# Shaping a minibinder against a CULT domain protein

The starting design is a 67-residue minibinder with three helices and a short tail, set against a CULT domain-containing protein from Desulfofustis. All structures and binding outcomes here come from computation, not measurement.

Target sequence: MPATVLSETGDGLLLREHDADHGGGDVVVAIDDSDEQEQKGERALRCRQCNAPITTMKERTSRGGQHRHTMFNPAGIVYEIGCFNQAPGCVAPGAASGEFSWFAGYSWRVAFCSLCLEHLGWYFSGGEAAFFGLIVNRLTAD

Starting binder: QKEKESAEEMIEALKDLMRFLQKLDMELIENGEDDEKIEIVDKLFDITFEFFEKLLKENGLWQDYFF

Modelled complex:
Amino acid sequence: MPATVLSETGDGLLLREHDADHGGGDVVVAIDDSDEQEQKGERALRCRQCNAPITTMKERTSRGGQHRHTMFNPAGIVYEIGCFNQAPGCVAPGAASGEFSWFAGYSWRVAFCSLCLEHLGWYFSGGEAAFFGLIVNRLTAD
Amino acid sequence: QKEKESAEEMIEALKDLMRFLQKLDMELIENGEDDEKIEIVDKLFDITFEFFEKLLKENGLWQDYFF
Repeated sequence: MPATVLSETGDGLLLREHDADHGGGDVVVAIDDSDEQEQKGERALRCRQCNAPITTMKERTSRGGQHRHTMFNPAGIVYEIGCFNQAPGCVAPGAASGEFSWFAGYSWRVAFCSLCLEHLGWYFSGGEAAFFGLIVNRLTAD
Repeated sequence: QKEKESAEEMIEALKDLMRFLQKLDMELIENGEDDEKIEIVDKLFDITFEFFEKLLKENGLWQDYFF
């Protein structure tokens, strides 16, 4: 059934990373196949623009002692972000940048919805443990 | 003002192209197409993103858009 295909194609996860050749990039769909997913009663967090599954509540994590952060970019734009260990519904293309990073020791890449390319946040890497900072008002819960 | 509107139109067109390429990539994988077609589409996406990023930087929109 096409549902199986969604797991391979809808993930879009890291296919477009700077490894560029995408040799190992079968996209991850962690949505519907394991006890861990079903066990949470865990809500999917979806792209508000297109309703694609982005991550789940079990992926929530903290950085700097808190899950949610209110952040300003250099232009004064305010974002409220939540920290997530993984966001299979995102793609984070391009090279990582350390400029203006909100988290010491981390570089960032812009993260987009893998289906509609809405800007959903950033993928932070280079620090102790990589994570996604997702703009909470661009997600909706089931 | 006219240049800003034209740049915004170009930015939207590049986003549309990237969405199309992502959709095409997923369809090719789903249909079991050969790896060469998929690789070409992936490269096109990467090139398109490079141009998108450059356009944002040239027009002072990078930080407003991403940071």

Helix 1 lies along the target's Ser114 to Leu117 loop, while helix 2 brings phenylalanines to target Pro93, Gly94 and Phe112. In the tail, binder Phe66 meets target Val110 and Phe112, and Phe67 sits among aromatics including target Trp102, Trp108 and Trp122.

Each candidate is compared with the template, the best design so far. Substitutions always refer to the binder.

## The tail and the helices behind it

What happens when Phe49Met in helix 2 joins Phe66Lys in the tail? The pair is predicted to be deleterious. Both rings lay against target Phe112, and without them the binder finds no reliable placement. Losing a ring or bringing charge to a nonpolar surface could each be responsible.

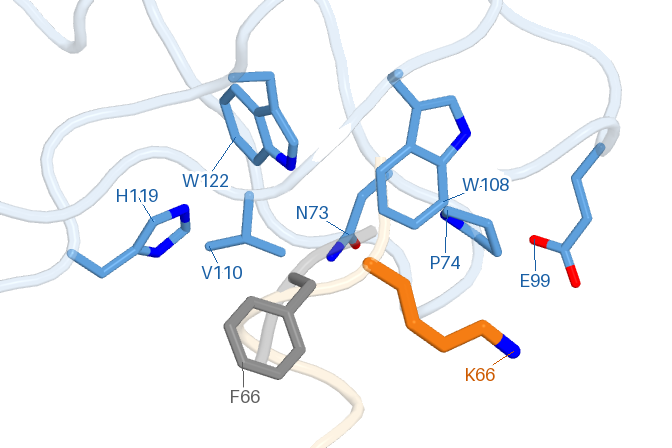
Phe66Lys near target Trp108, Val110 and Trp122, with the old side chain gray, the new one orange and target residues blue. Dashes in these pictures mark polar contacts in a single prediction; some don't hold up in repeat predictions, and the text doesn't count them.

Does Ile29Lys, in helix 1, make a difference? The prediction is neutral. Neither side chain keeps contact with the target, and the template stands.

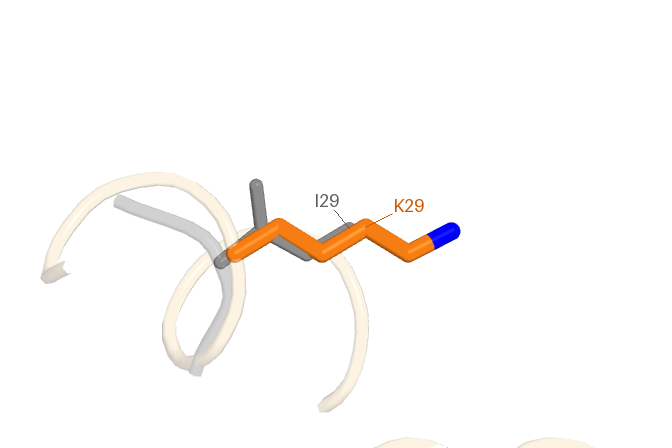
Ile29Lys, with the old binder overlaid on the new pose and no target residue close enough to draw.

How about Ile29Gln with Phe66His? This too is predicted to be neutral. Position 29 stays clear of the target, but the binder shifts: His66 trades target Val110 and Phe112 for Trp108 and a backbone hydrogen bond with Asn73. The gains may simply offset the losses.

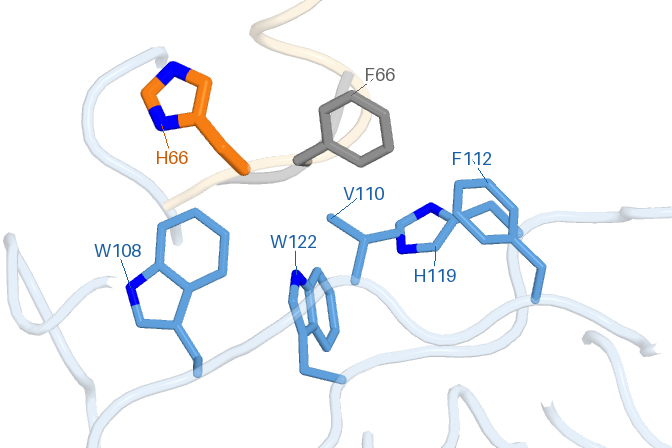
Phe66His with target Trp108, Val110 and Phe112.

And Phe66Met alone? It is predicted to be beneficial and becomes the template. The binder resettles, with Met66 against target Pro74 and Ala75 and making a backbone hydrogen bond with Asn73. Binder Tyr65 now leans on target Val110 and His119, and binder Asp64 gains a backbone hydrogen bond with target Tyr79. A flexible, uncharged side chain may let this whole segment seat better.

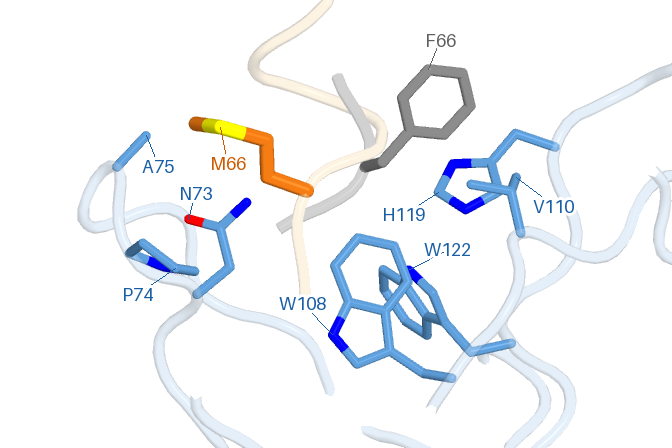
Phe66Met with target Asn73, Pro74 and Ala75.

## Helix 1 and its neighbors

Does the larger ring of Leu21Phe change anything? The substitution is predicted to be neutral. Like the leucine, the phenylalanine has no lasting hold on the target, so its extra surface apparently goes unused.

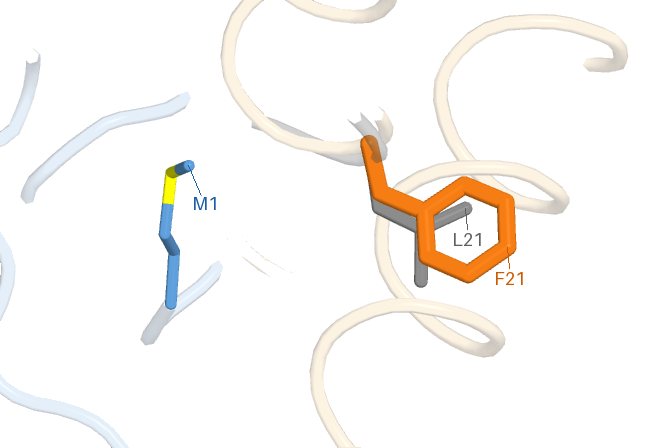
Leu21Phe near target Met1.

What comes of Gln22Asn together with Gln63Pro in helix 3? The predicted effect is deleterious. Gln22 touched target Ser114, while Gln63 met target Ala75 and made a backbone hydrogen bond with Asn73. The candidate has no dependable pose, and this comparison cannot separate asparagine's shorter reach from proline's rigidity.

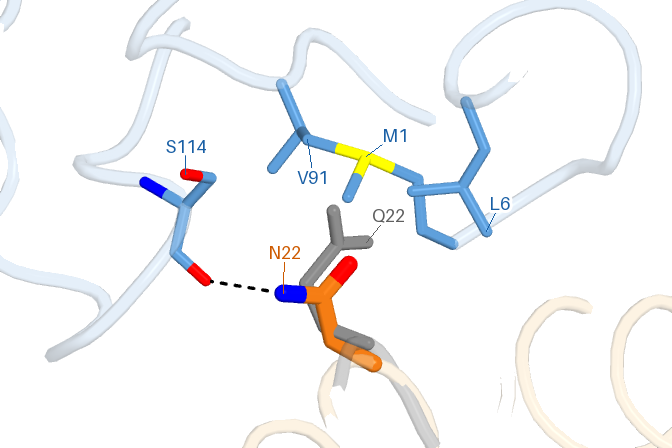
Gln22Asn near target Val91 and Ser114.

How does Arg19Pro fare alongside Asp42Leu in helix 2? The combination is predicted to be strongly deleterious, leaving the binder's position uncertain. Asp42 only grazed target Pro2, whereas Arg19 lay against target Cys116 and Leu117 and hydrogen-bonded to the Cys116 backbone. Proline cannot donate that bond and tends to break helices, making it the likelier cause.

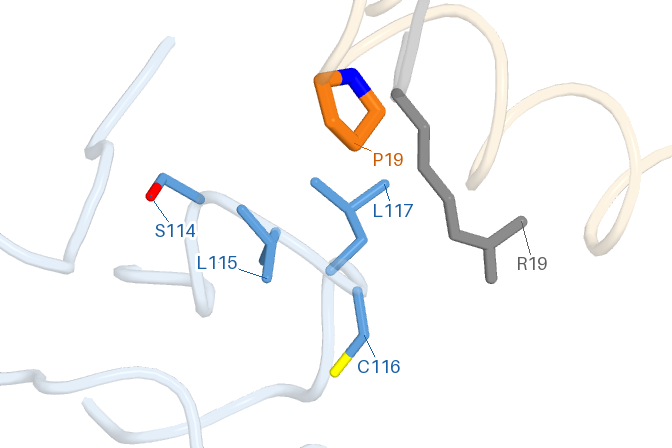
Arg19Pro beside the target loop from Ser114 to Leu117.

## The last residue and the end of helix 1

What does Phe67Trp do among the target's aromatics? It is predicted to be deleterious. The new ring keeps target Trp102 and Trp108 and reaches Asn73, Pro74 and Phe100, but gives up Ser101, Phe103, Trp122 and Phe124. The bulkier indole may be unable to settle where phenylalanine did.

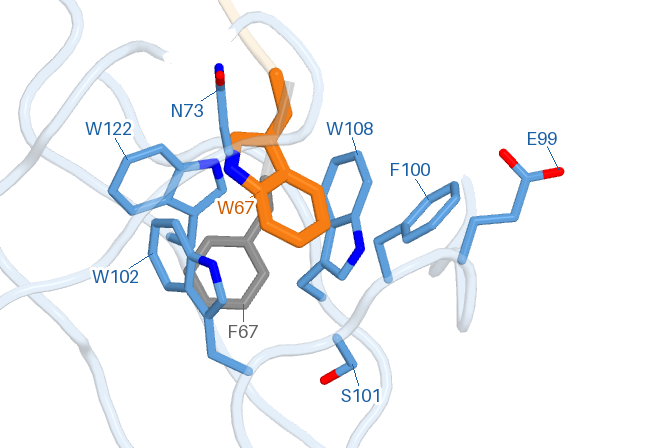
Phe67Trp with target Phe100, Trp102, Trp108 and Trp122.

What of Ile29Lys again, now with Met66 present? This time it is predicted to be beneficial, and it is carried forward. Position 29 still stays off the target, although binder Asp64 gains contact with target Ile77. The contacts offer no clear explanation for the difference.

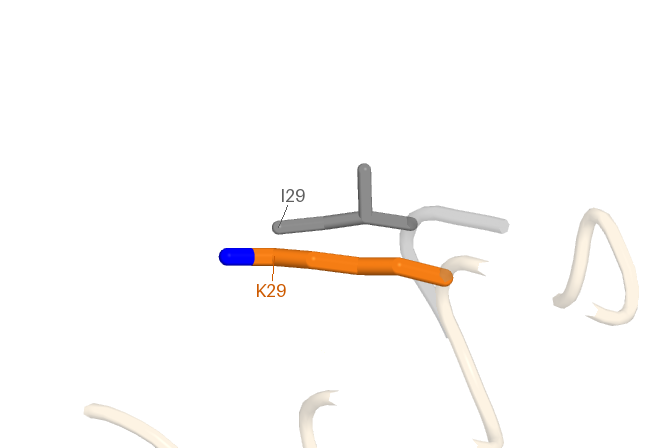
Ile29Lys, with no target residue close enough to draw.

Where does Phe49Met lead when paired with Phe67Lys? The prediction is strongly deleterious, with no trustworthy pose. Phe49 covered target Pro93, Gly94 and Phe112, and Phe67 occupied the tryptophan cluster. Burying a charge there is plausibly costly, but Phe49Met also appeared in the earlier candidate with Lys66 and may share the blame.

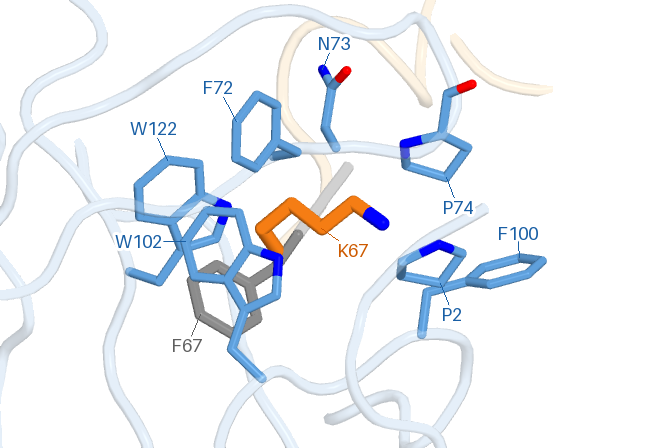
Phe67Lys near target Phe100, Trp102 and Trp122.

What about Met26Ala with Phe67Pro? This pair is predicted to be strongly beneficial and forms the next template. Ala26 gives up methionine's contact with target Leu115. Pro67 touches fewer residues than phenylalanine did but keeps target Trp102, Trp108 and Trp122. Binder Trp62 also reaches target Trp108, and binder Asp64 adds a backbone hydrogen bond with target Asn73.

Proline's compact ring often nestles well against aromatic faces, which could explain the gain, though neither substitution is tested alone.

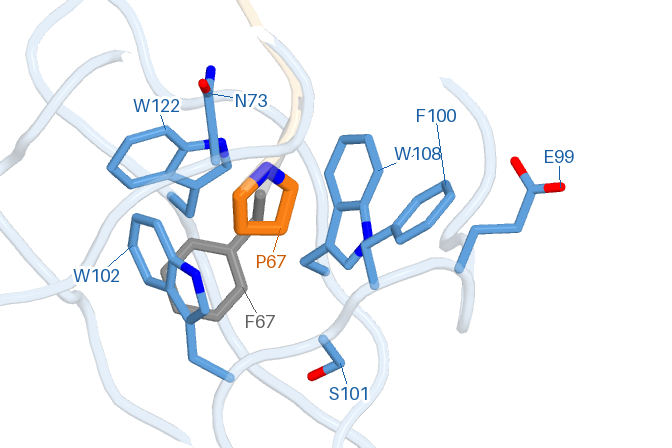
Phe67Pro with target Trp102, Trp108 and Trp122.

## The Ser114 to Leu117 loop

How does helix 1 respond to Arg19Gln and Gln22His? Together they are predicted to be deleterious. Gln19 bonds to the backbone of target Leu115 instead of Cys116, while His22 still touches target Ser114. Binder Phe52 gains target Phe112, but binder Phe45 loses target Leu117, and the bond between binder Asp64 and target Asn73 disappears. The original pair may hold the helix in better register.

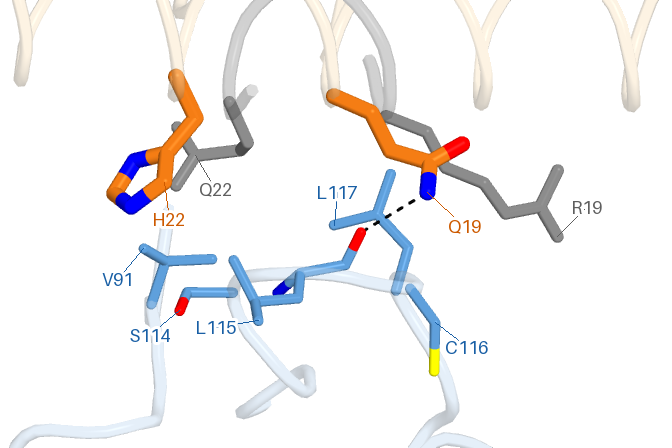
Arg19Gln and Gln22His along target Ser114, Leu115, Cys116 and Leu117.

Does Lys15Leu matter beside that loop? Its predicted effect is neutral. Lysine rests against target Leu117, probably through its long carbon chain, and leucine only brushes it. The template is unchanged.

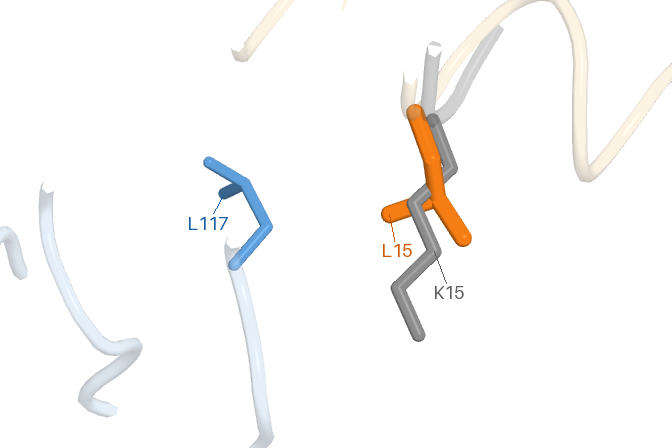
Lys15Leu beside target Leu117.

## Helices 2 and 3

What follows from Ile11Ala in helix 1 with Asp46Glu in helix 2? The candidate is predicted to be beneficial and takes over as template. Position 11 stays away from the target. Glu46, one carbon longer than aspartate, now reaches target Pro93 and hydrogen-bonds to the Gly94 backbone.

Binder Lys15 and Gln22 gain bonds to the backbone of target Leu117 and Ser114, respectively, and binder Phe45 meets target Val91. Some contacts of binder Asp64 and Met66 are lost. Glutamate's reach is an appealing explanation, but Ala11 may contribute.

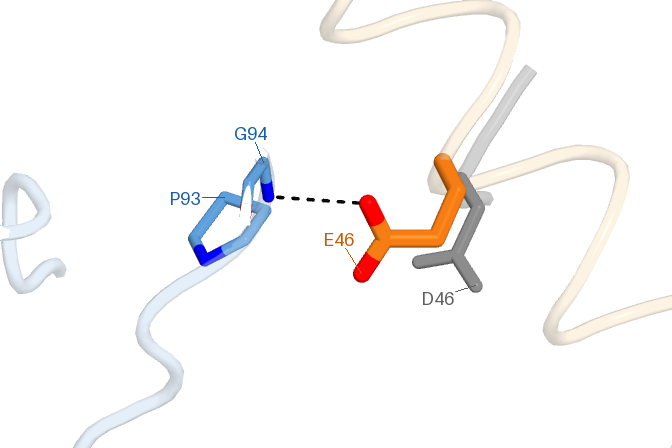
Asp46Glu with target Pro93 and Gly94.

What does Gln63Pro do on its own? It is predicted to be neutral and is not kept. Proline preserves the contact with target Ala75 and the backbone hydrogen bond with Asn73, and binder Asp64 and Met66 recover their lost contacts. This points to Gln22Asn as the trouble in the earlier pairing, although the template has since changed.

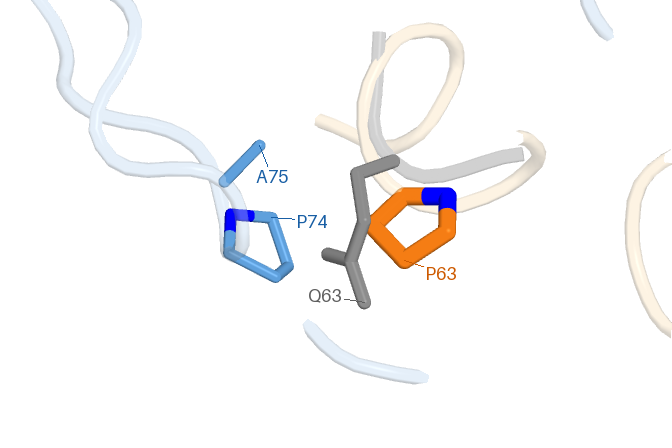
Gln63Pro beside target Pro74 and Ala75.

And Glu46Trp with Asp64Asn? These substitutions are predicted to be deleterious. Trp46 loses target Pro93 and the hydrogen bond to Gly94, which it merely skims. Asn64 retains the backbone hydrogen bond with target Tyr79 and adds contact with Ile77. The losses at position 46 seem the likelier cause, though the removed charge at 64 could matter too.

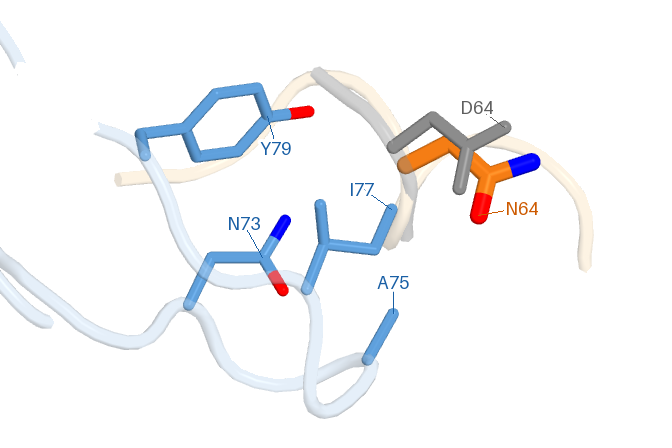
Asp64Asn with target Asn73, Ala75, Ile77 and Tyr79.

## The assembled interface

The best design carries Ile11Ala, Met26Ala, Ile29Lys, Asp46Glu, Phe66Met and Phe67Pro. Its interface is modelled with confidence, and it is predicted to be a large improvement on the start.

Final binder: QKEKESAEEMAEALKDLMRFLQKLDAELKENGEDDEKIEIVDKLFEITFEFFEKLLKENGLWQDYMP

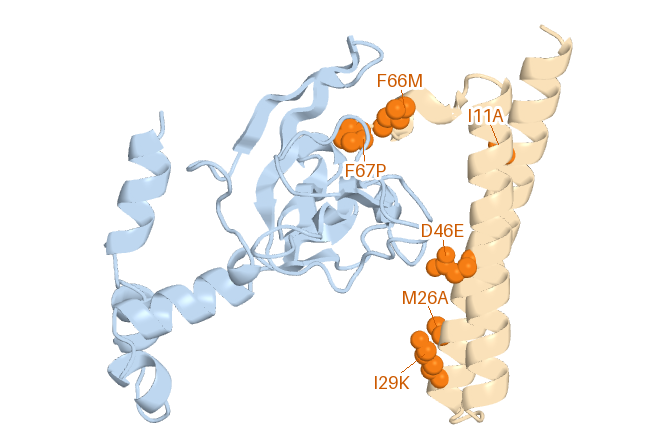
The final complex, with the target pale blue, the binder pale orange and side chains that differ from the start as orange spheres.

Along the target's Ser114 to Leu117 loop, the predictions favor long hydrogen-bonding side chains, especially binder Arg19 and Gln22, with Met18 against target Leu117. Around target Pro93, Gly94 and Phe112, they favor keeping binder Phe45 and Phe49, with Glu46 reaching the target backbone.

At the binder's far end, positions 63, 64 and 66 make backbone hydrogen bonds with target Asn73 or Tyr79, while Trp62 and Tyr65 cover target Val110. The favored tail has a flexible, nonpolar Met66 and a compact Pro67 against the target's tryptophans.

The predictions argue against tryptophan at 67. With less certainty, because these changes came in pairs, they also disfavor lysine at 66 or 67, proline at 19, asparagine at 22, tryptophan at 46 and methionine at 49.